Tuning a minibinder against a Methylobacter repeat protein

The target was a tetratricopeptide repeat protein from Methylobacter, possibly one domain of a longer chain. The site was a largely helical surface, with aromatic and aliphatic side chains flanked by charged ones. The binder was a 75-residue miniprotein. All structures here were computed, and every effect on binding is a model's judgment of the interface, not a measurement.

Target sequence: MRTIPEPLYSEVFELTFEINLAIETGNTAVQAEALESLRELYKNRLKAGAPDPFLTETLADCTTEPSEAAELYRLAIEQAASFPGEPIHTKQIGLARALVELGESESAQRLLAEARANASENRDKNALQEIEWLLKRVTA

Starting binder: DEEKVELIRELYGKIRKLLENPSEDTIEEFREAMRVLRETMSPRAYEIMSRFLRRLLRQRFGDDFFDFVEEEEEE

The predicted pose of the binder on its target:
């Protein structure tokens, strides 16, 4: 079942497209503008008391500063509790990626173990591959 | 560079068509679009896009969708 409203969903898709195109063309001004628009959508949802974990995760994916990204992934995990169809494992993997960049290897390992169970339950083979790759990095 | 931008916009149009009207034809066009985008876009941009699309399409079409349409490098 779809949990995000169609108008918001299409808007997030188009902003993500603009961010990716700007990255590809090296247009830092357009990239910053599109990212700010995505951040504004996120803030508006918070102000309305209607946070959306899919939107929060998308903003986190586009956030380069690892501590900021980690905060957003944690929020997305919390928000997902109200949305039974919203996957947790993708957000856990994102958080673990940020924690590895922050040098928080033990926390990342614990989180990846949880993410592995969730990814298996969702039959998400690509997620399982990423989890194993990250585990190798933090246990090497 | 304008030629590359127009190509990327065209390929995104095919992704948009799949989302609006899933069919065998739009799935095939999507599959080909993703292969070309992988070769055309930088790794960073492709990673952001593909993670977003995997989440989106998996939620809309179910967990098995990407097993059907996306192939590993050698599949």
């Amino acid at each position: 079942m779809r949990t995000i409203p169609e108008p918001l969903y299409s808007e997030v898709f188009e902003l993500t497209f603009e961010i990716n195109l700007a990255i590809e063309t090296g247009n830092t001004a357009v990239q910053a503008e599109a990212l700010e628009s995505l951040r504004e959508l996120y803030k508006n949802r918070l102000k309305a008391g209607a946070p959306d974990p899919f939107l929060t995760e998308t903003l986190a994916d586009c956030t380069t500063e690892p501590s900021e990204a980690a905060e957003l992934y944690r929020l997305a995990i919390e928000q997902a509790a109200s949305f039974p169809g919203e996957p947790i494992h993708t957000k856990q993997i994102g958080l673990a990626r940020a924690l590895v960049e922050l040098g928080e290897s033990e926390s990342a390992q614990r989180l990846l173990a949880e993410a592995r169970a969730n990814a298996s339950e969702n039959r998400d083979k690509n997620a399982l591959q990423e989890i194993e790759w990250l585990l190798k990095r933090v246990t090497a | 560079d304008e030629e590359k931008v127009e190509l990327i916009r065209e390929l995104y149009g095919k992704i948009r068509k799949l989302l609006e009207n899933p069919s065998e034809d739009t799935i095939e066009e999507f599959r080909e679009a993703m292969r070309v985008l992988r070769e055309t876009m930088s790794p960073r941009a492709y990673e952001i896009m593909s993670r977003f699309l995997r989440r989106l399409l998996r939620q809309r079409f179910g967990d098995d969708f990407f097993d059907f349409v996306e192939e590993e490098e050698e599949e």

At the start, the binder's first helix lay along target F13, F17 and L21. Its third helix ran from target I23, past F54 and the acidic E57 and D61, to D124. Each trial mutated the working design, meaning the best binder so far, and was compared with it. Mutations always refer to the binder.

Trial 1, Q59K, was predicted to boost binding. In the third helix, the glutamine had hydrogen bonded to target T3. The lysine instead lay against target Y9 and F54 and formed a salt bridge with E86. Lysine probably suited this spot because its hydrocarbon stem can cover aromatic rings while its charged tip reaches an acid. Q59K entered the working design.

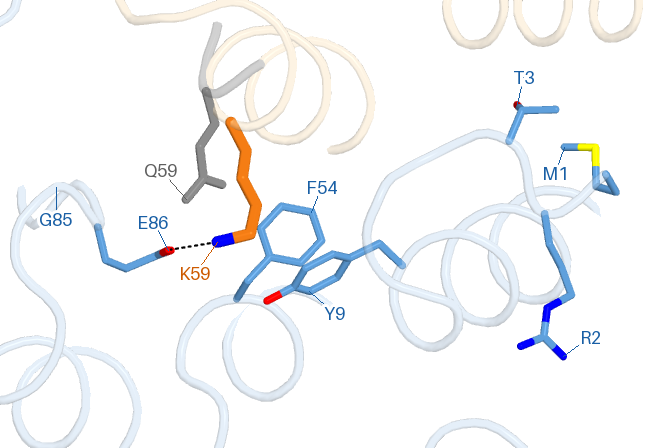
Q59K near target T3, Y9, F54 and E86, with the old side chain in gray, the new one in orange and target residues in blue. Here and below, any dashes link polar atoms that lie close in one sampled model; the discussion ignores those that don't recur across predictions.

In trial 2, M41F was predicted to diminish binding. This loop methionine had only grazed target N20 and E24. The phenylalanine rested on E24, and contacts shifted elsewhere, with binder A45 leaving target I23. A rigid ring may have been awkward beside these polar residues, and the methionine stayed.

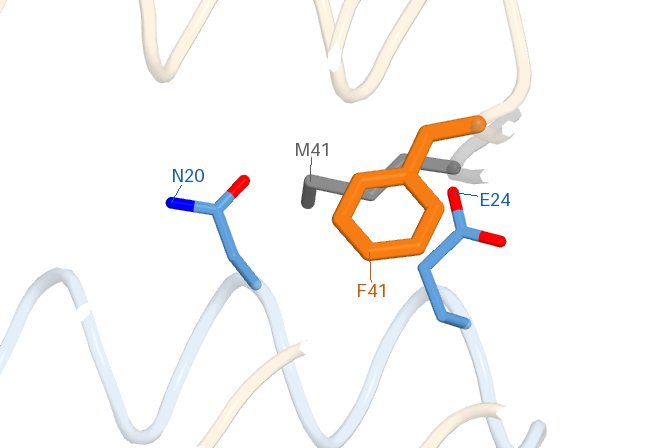
M41F beside target N20 and E24.

D64E, in trial 3, was predicted to be neutral. The loop aspartate had formed a salt bridge with target R123, whereas the longer glutamate found no lasting partner. That bridge evidently counted for little, as is common for exposed charge pairs. The mutation was not kept.

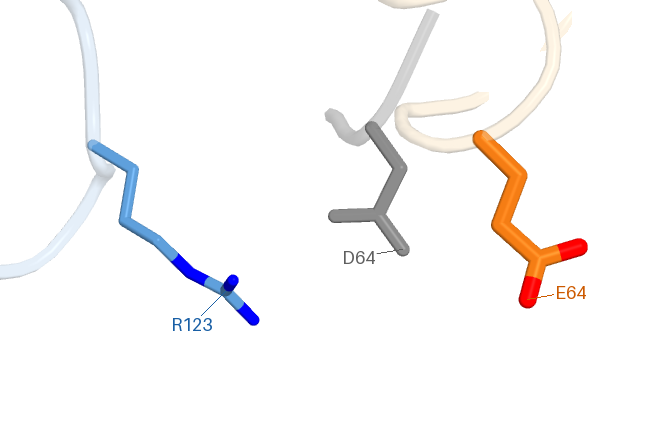
D64E with target R123.

Trial 4 tested S42K, which was predicted to leave binding about the same. The serine, in the loop before the third helix, had hydrogen bonded to target E24 through both its backbone and its side chain. Lysine kept the backbone bond, leaned on E24 and bonded to that residue's backbone. Preserving the main-chain link may have been enough, and the working design was unchanged.

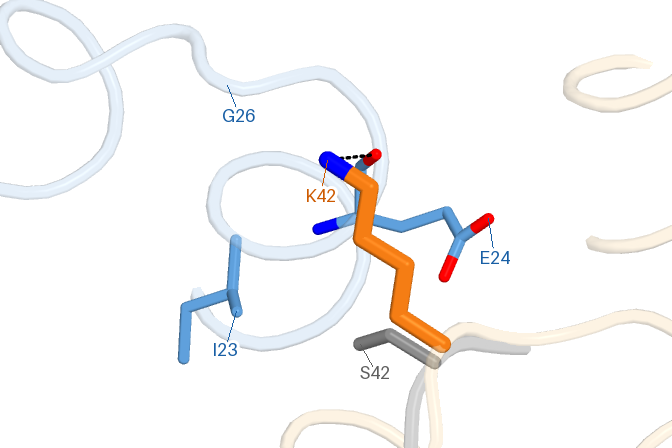
S42K near target I23, E24 and G26.

With R55Y in trial 5, the complex was predicted to be greatly destabilized. This third-helix arginine had formed salt bridges with target E57 and D61, hydrogen bonded to T58 and the backbone of F54, and pressed against F54 and T90. Tyrosine still touched F54 and bonded to E86, but the arginine's polar network was gone. An uncharged ring apparently could not replace a long, positive side chain in this acidic patch, so R55 remained.

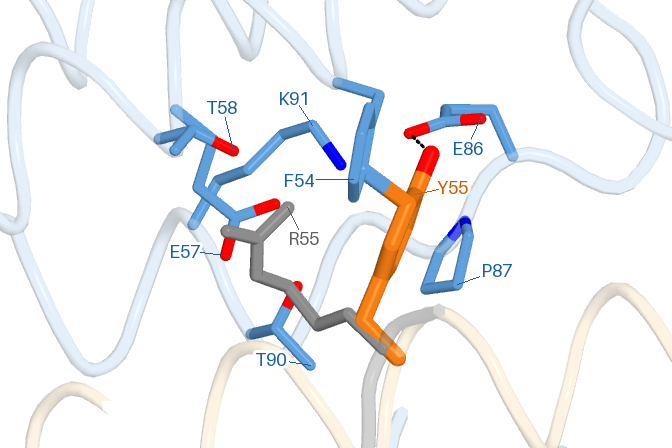
R55Y among target F54, E57, T58, E86 and T90.

Trial 6, L53V, had no appreciable predicted effect. The third-helix leucine had touched target F13, and the shorter valine no longer did so consistently. Other binder residues also covered that ring, which may explain the tolerance. Leucine was retained.

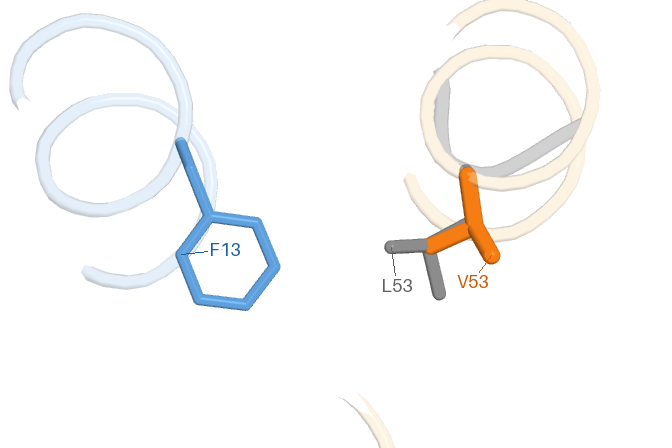
L53V next to target F13.

For trial 7, E71K was predicted to be neutral. Neither side chain had a steady target contact from this position in the binder's tail, so the charge reversal had little to act on. A hydrogen bond appeared between binder E70 and target N126, but the mutation was not carried forward.

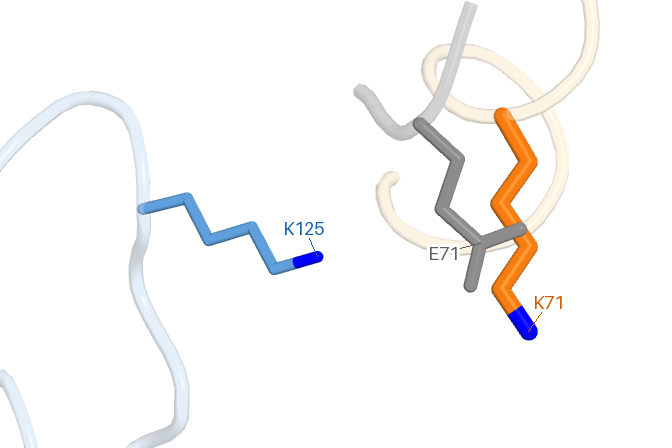
E71K with target K125.

Trial 8 combined E20H + F52R and was predicted to be strongly deleterious. Position 20, in the first helix, had no stable target contact before or after. In the third helix, F52 had nestled among target V12, F13, T16, F54 and T58. Arginine gave up V12, F13 and T16 and paired with E57 and D61, and the binder shifted on the target. Putting a charge into a largely hydrophobic pocket was the likelier cause, although the mutations were not tested separately. Both were dropped.

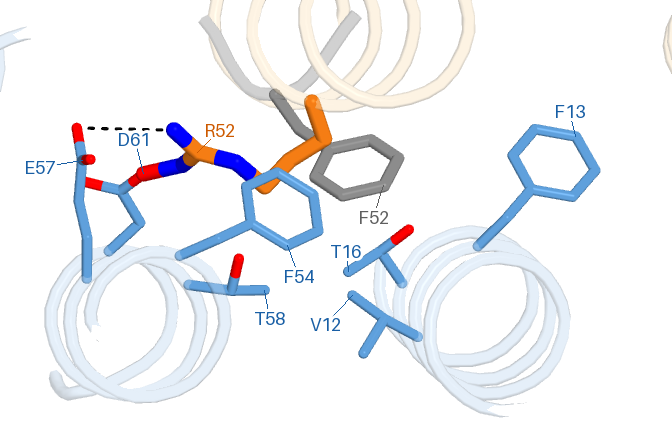
F52R among target V12, F13, T16, F54, E57, T58 and D61.

R58K, in trial 9, left predicted binding essentially unchanged. The third-helix arginine had lain against target D124 and formed a salt bridge with it. Lysine preserved the bridge with less packing, suggesting that either positive residue would serve. The working design kept arginine.

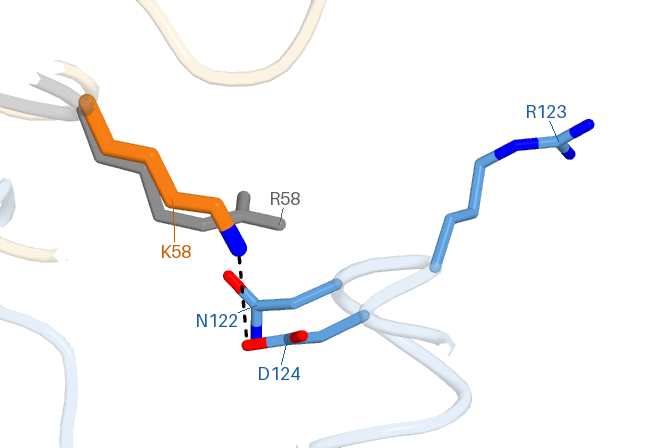
R58K near target N122, R123 and D124.

In trial 10, V5L + R55H was predicted to diminish binding sharply. In the first helix, position 5 moved from target L21 to T25. Histidine at 55 touched target F54 and P87 and hydrogen bonded to E57, but lacked the arginine's salt bridges to E57 and D61. Being shorter and mostly uncharged, it plausibly shared the tyrosine's problem, though V5L may have contributed. Neither was adopted.

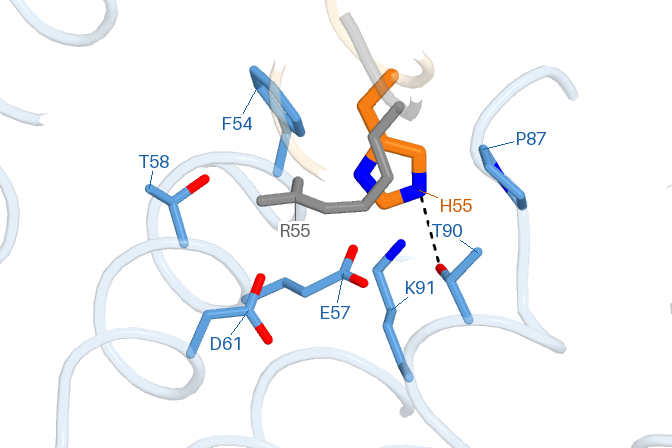
R55H near target F54, E57, T58, D61 and P87.

Trial 11 made E70Q, with a neutral predicted outcome. The tail glutamate had merely brushed target K125 and N126, while glutamine hydrogen bonded to N126. An exposed bond from a presumably mobile tail may offer little over bonding to water. E70 stayed.

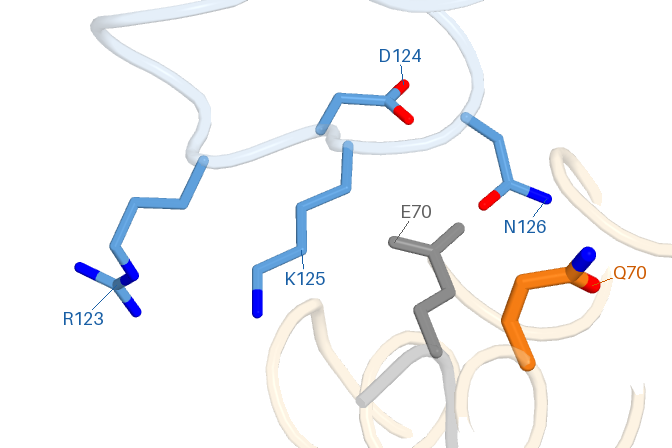
E70Q near target D124, K125 and N126.

F52L, in trial 12, was predicted to stabilize the complex. Leucine kept the phenylalanine's contacts with target F13, T16 and F54 but let go of V12 and T58. Further along the helix, binder R44 bonded to the backbone of target D61, the backbone of binder A45 bonded to target N20, and binder I48 reached target C62. A smaller side chain that was still hydrophobic, unlike the earlier arginine, may have let the helix seat better. F52L joined the working design.

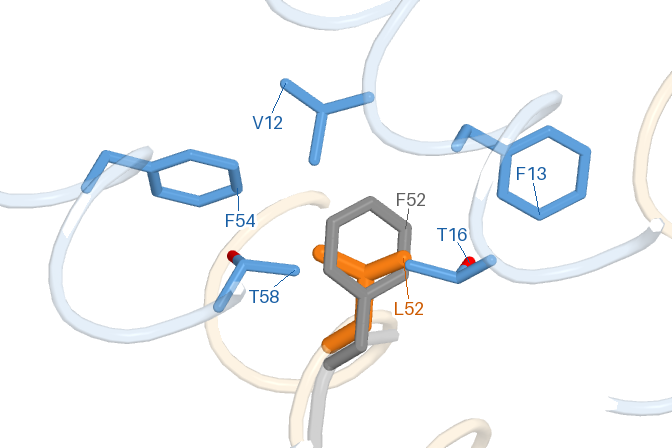
F52L among target V12, F13, T16, F54 and T58.

Trial 13, A45L, was predicted to be highly deleterious. Near the start of the third helix, the alanine had sat against target N20 and E24, with its backbone bonded to N20. Leucine touched both residues but lost that bond. The bonds from binder Y12 to target N20 and from binder R44 to target D61 also disappeared. The extra bulk probably wedged a close junction apart, and alanine was kept.

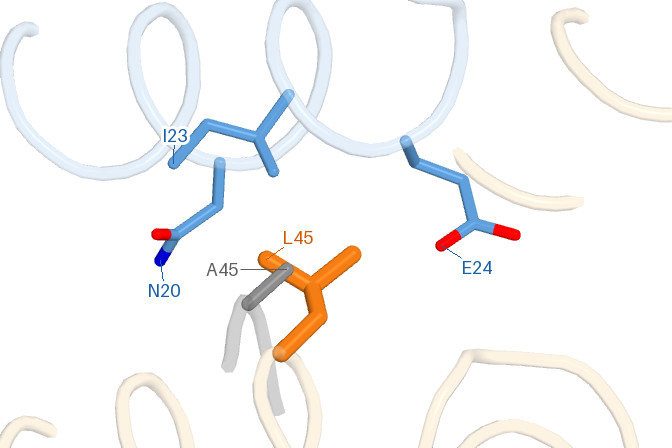
A45L beside target N20, I23 and E24.

In trial 14, the loop mutations S42A + D63K were predicted to be beneficial. Alanine kept the backbone bond to target E24 while shedding the serine's side-chain bond. D63 had scarcely reached target N122, and lysine had no steady contact. The contacts did not explain the gain, and neither mutation could be credited alone. Both went into the working design.

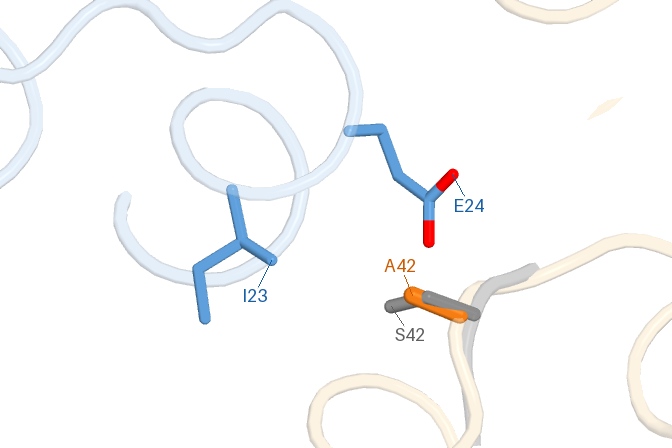
S42A beside target I23 and E24.

Trial 15 tried E75D, and predicted binding held level. The binder's terminal residue made no sustained contact with the target in either form, so shortening it while keeping its charge had little to disturb. It was not retained.

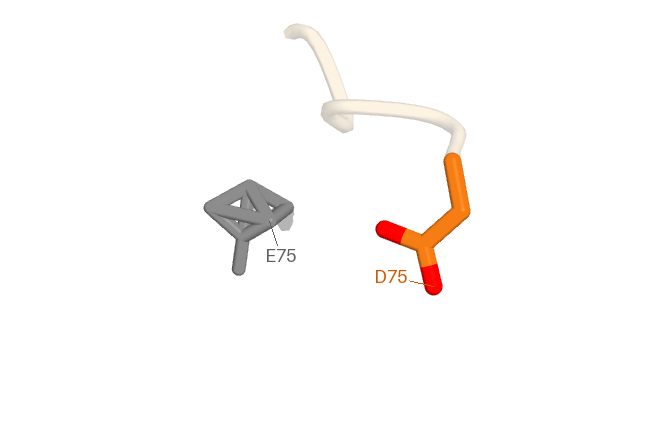
E75D, with the old binder laid onto the new pose and no target residue close enough to draw.

I8L + Y12Q, in trial 16, was predicted to be neutral overall. Both lay in the first helix. Position 8 moved from target E24 to F17 and L21. Glutamine at 12 maintained the tyrosine's contact with target F13 and F17, but hydrogen bonded to E14 instead of N20. Gains and losses may have balanced, and the pair was set aside.

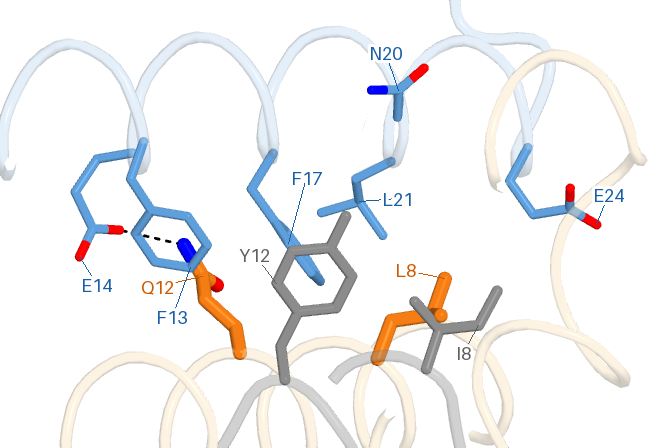
I8L + Y12Q near target F13, E14, F17, N20, L21 and E24.

Trial 17 applied A45L to the updated working design, and it was predicted to destabilize the complex severely. Alanine had been touching target N20 and I23, whereas leucine lay on I23 and E24. Once again, target N20 lost its bonds to the binder's backbone at 45 and to binder Y12. The repeat strengthened the inference that there was too little room for leucine, and A45 stayed.

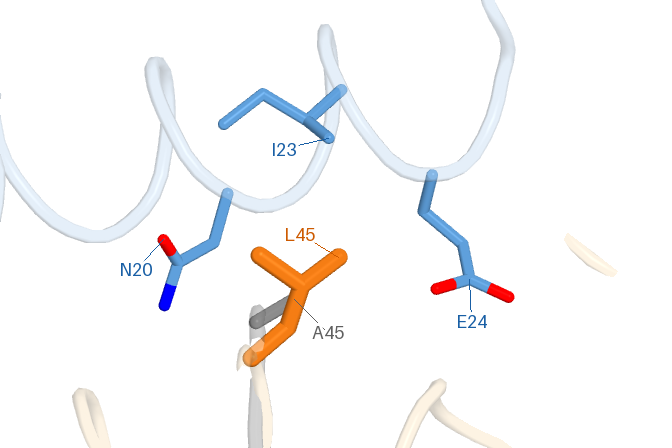
A45L with target N20, I23 and E24.

The best design overall was the one from trial 14, carrying S42A + F52L + Q59K + D63K. It was predicted to bind far better than the starting design, with a confidently modelled interface.

Final binder: DEEKVELIRELYGKIRKLLENPSEDTIEEFREAMRVLRETMAPRAYEIMSRLLRRLLRKRFGKDFFDFVEEEEEE

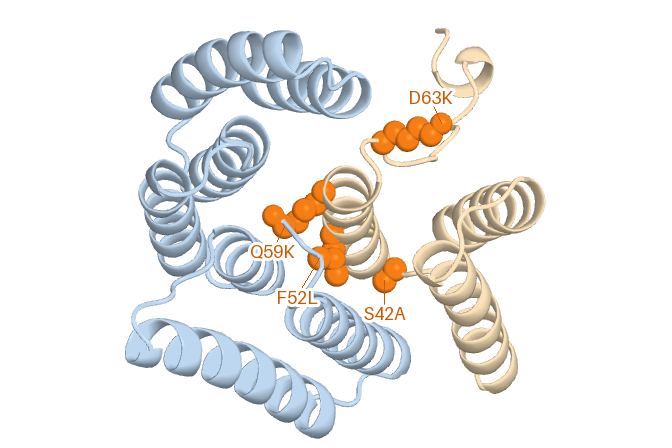
The final complex, with the target in pale blue, the binder in pale orange and side chains that differ from the start as orange spheres.

For this target, the predictions favored an interface built around the binder's third helix. They called for arginine at 55 to engage target E57, T58 and D61, and lysine at 59 to cross target Y9 and F54 toward E86. Position 52 did best with a medium-sized hydrophobic residue, leucine, against target F13, T16 and F54. Position 45 favored a small one, alanine, close to target N20. In the first helix, Y12, I15, R16 and L19 covered target F13, though their individual importance was not established.

Position 42 kept its backbone bond to target E24 with each side chain tried, and the mutations at 53, 58, 64 and in the tail made little predicted difference. The predictions argued against replacing R55 with a ring, adding bulk at 45, placing phenylalanine at 41 and, less certainly, putting a charge at 52.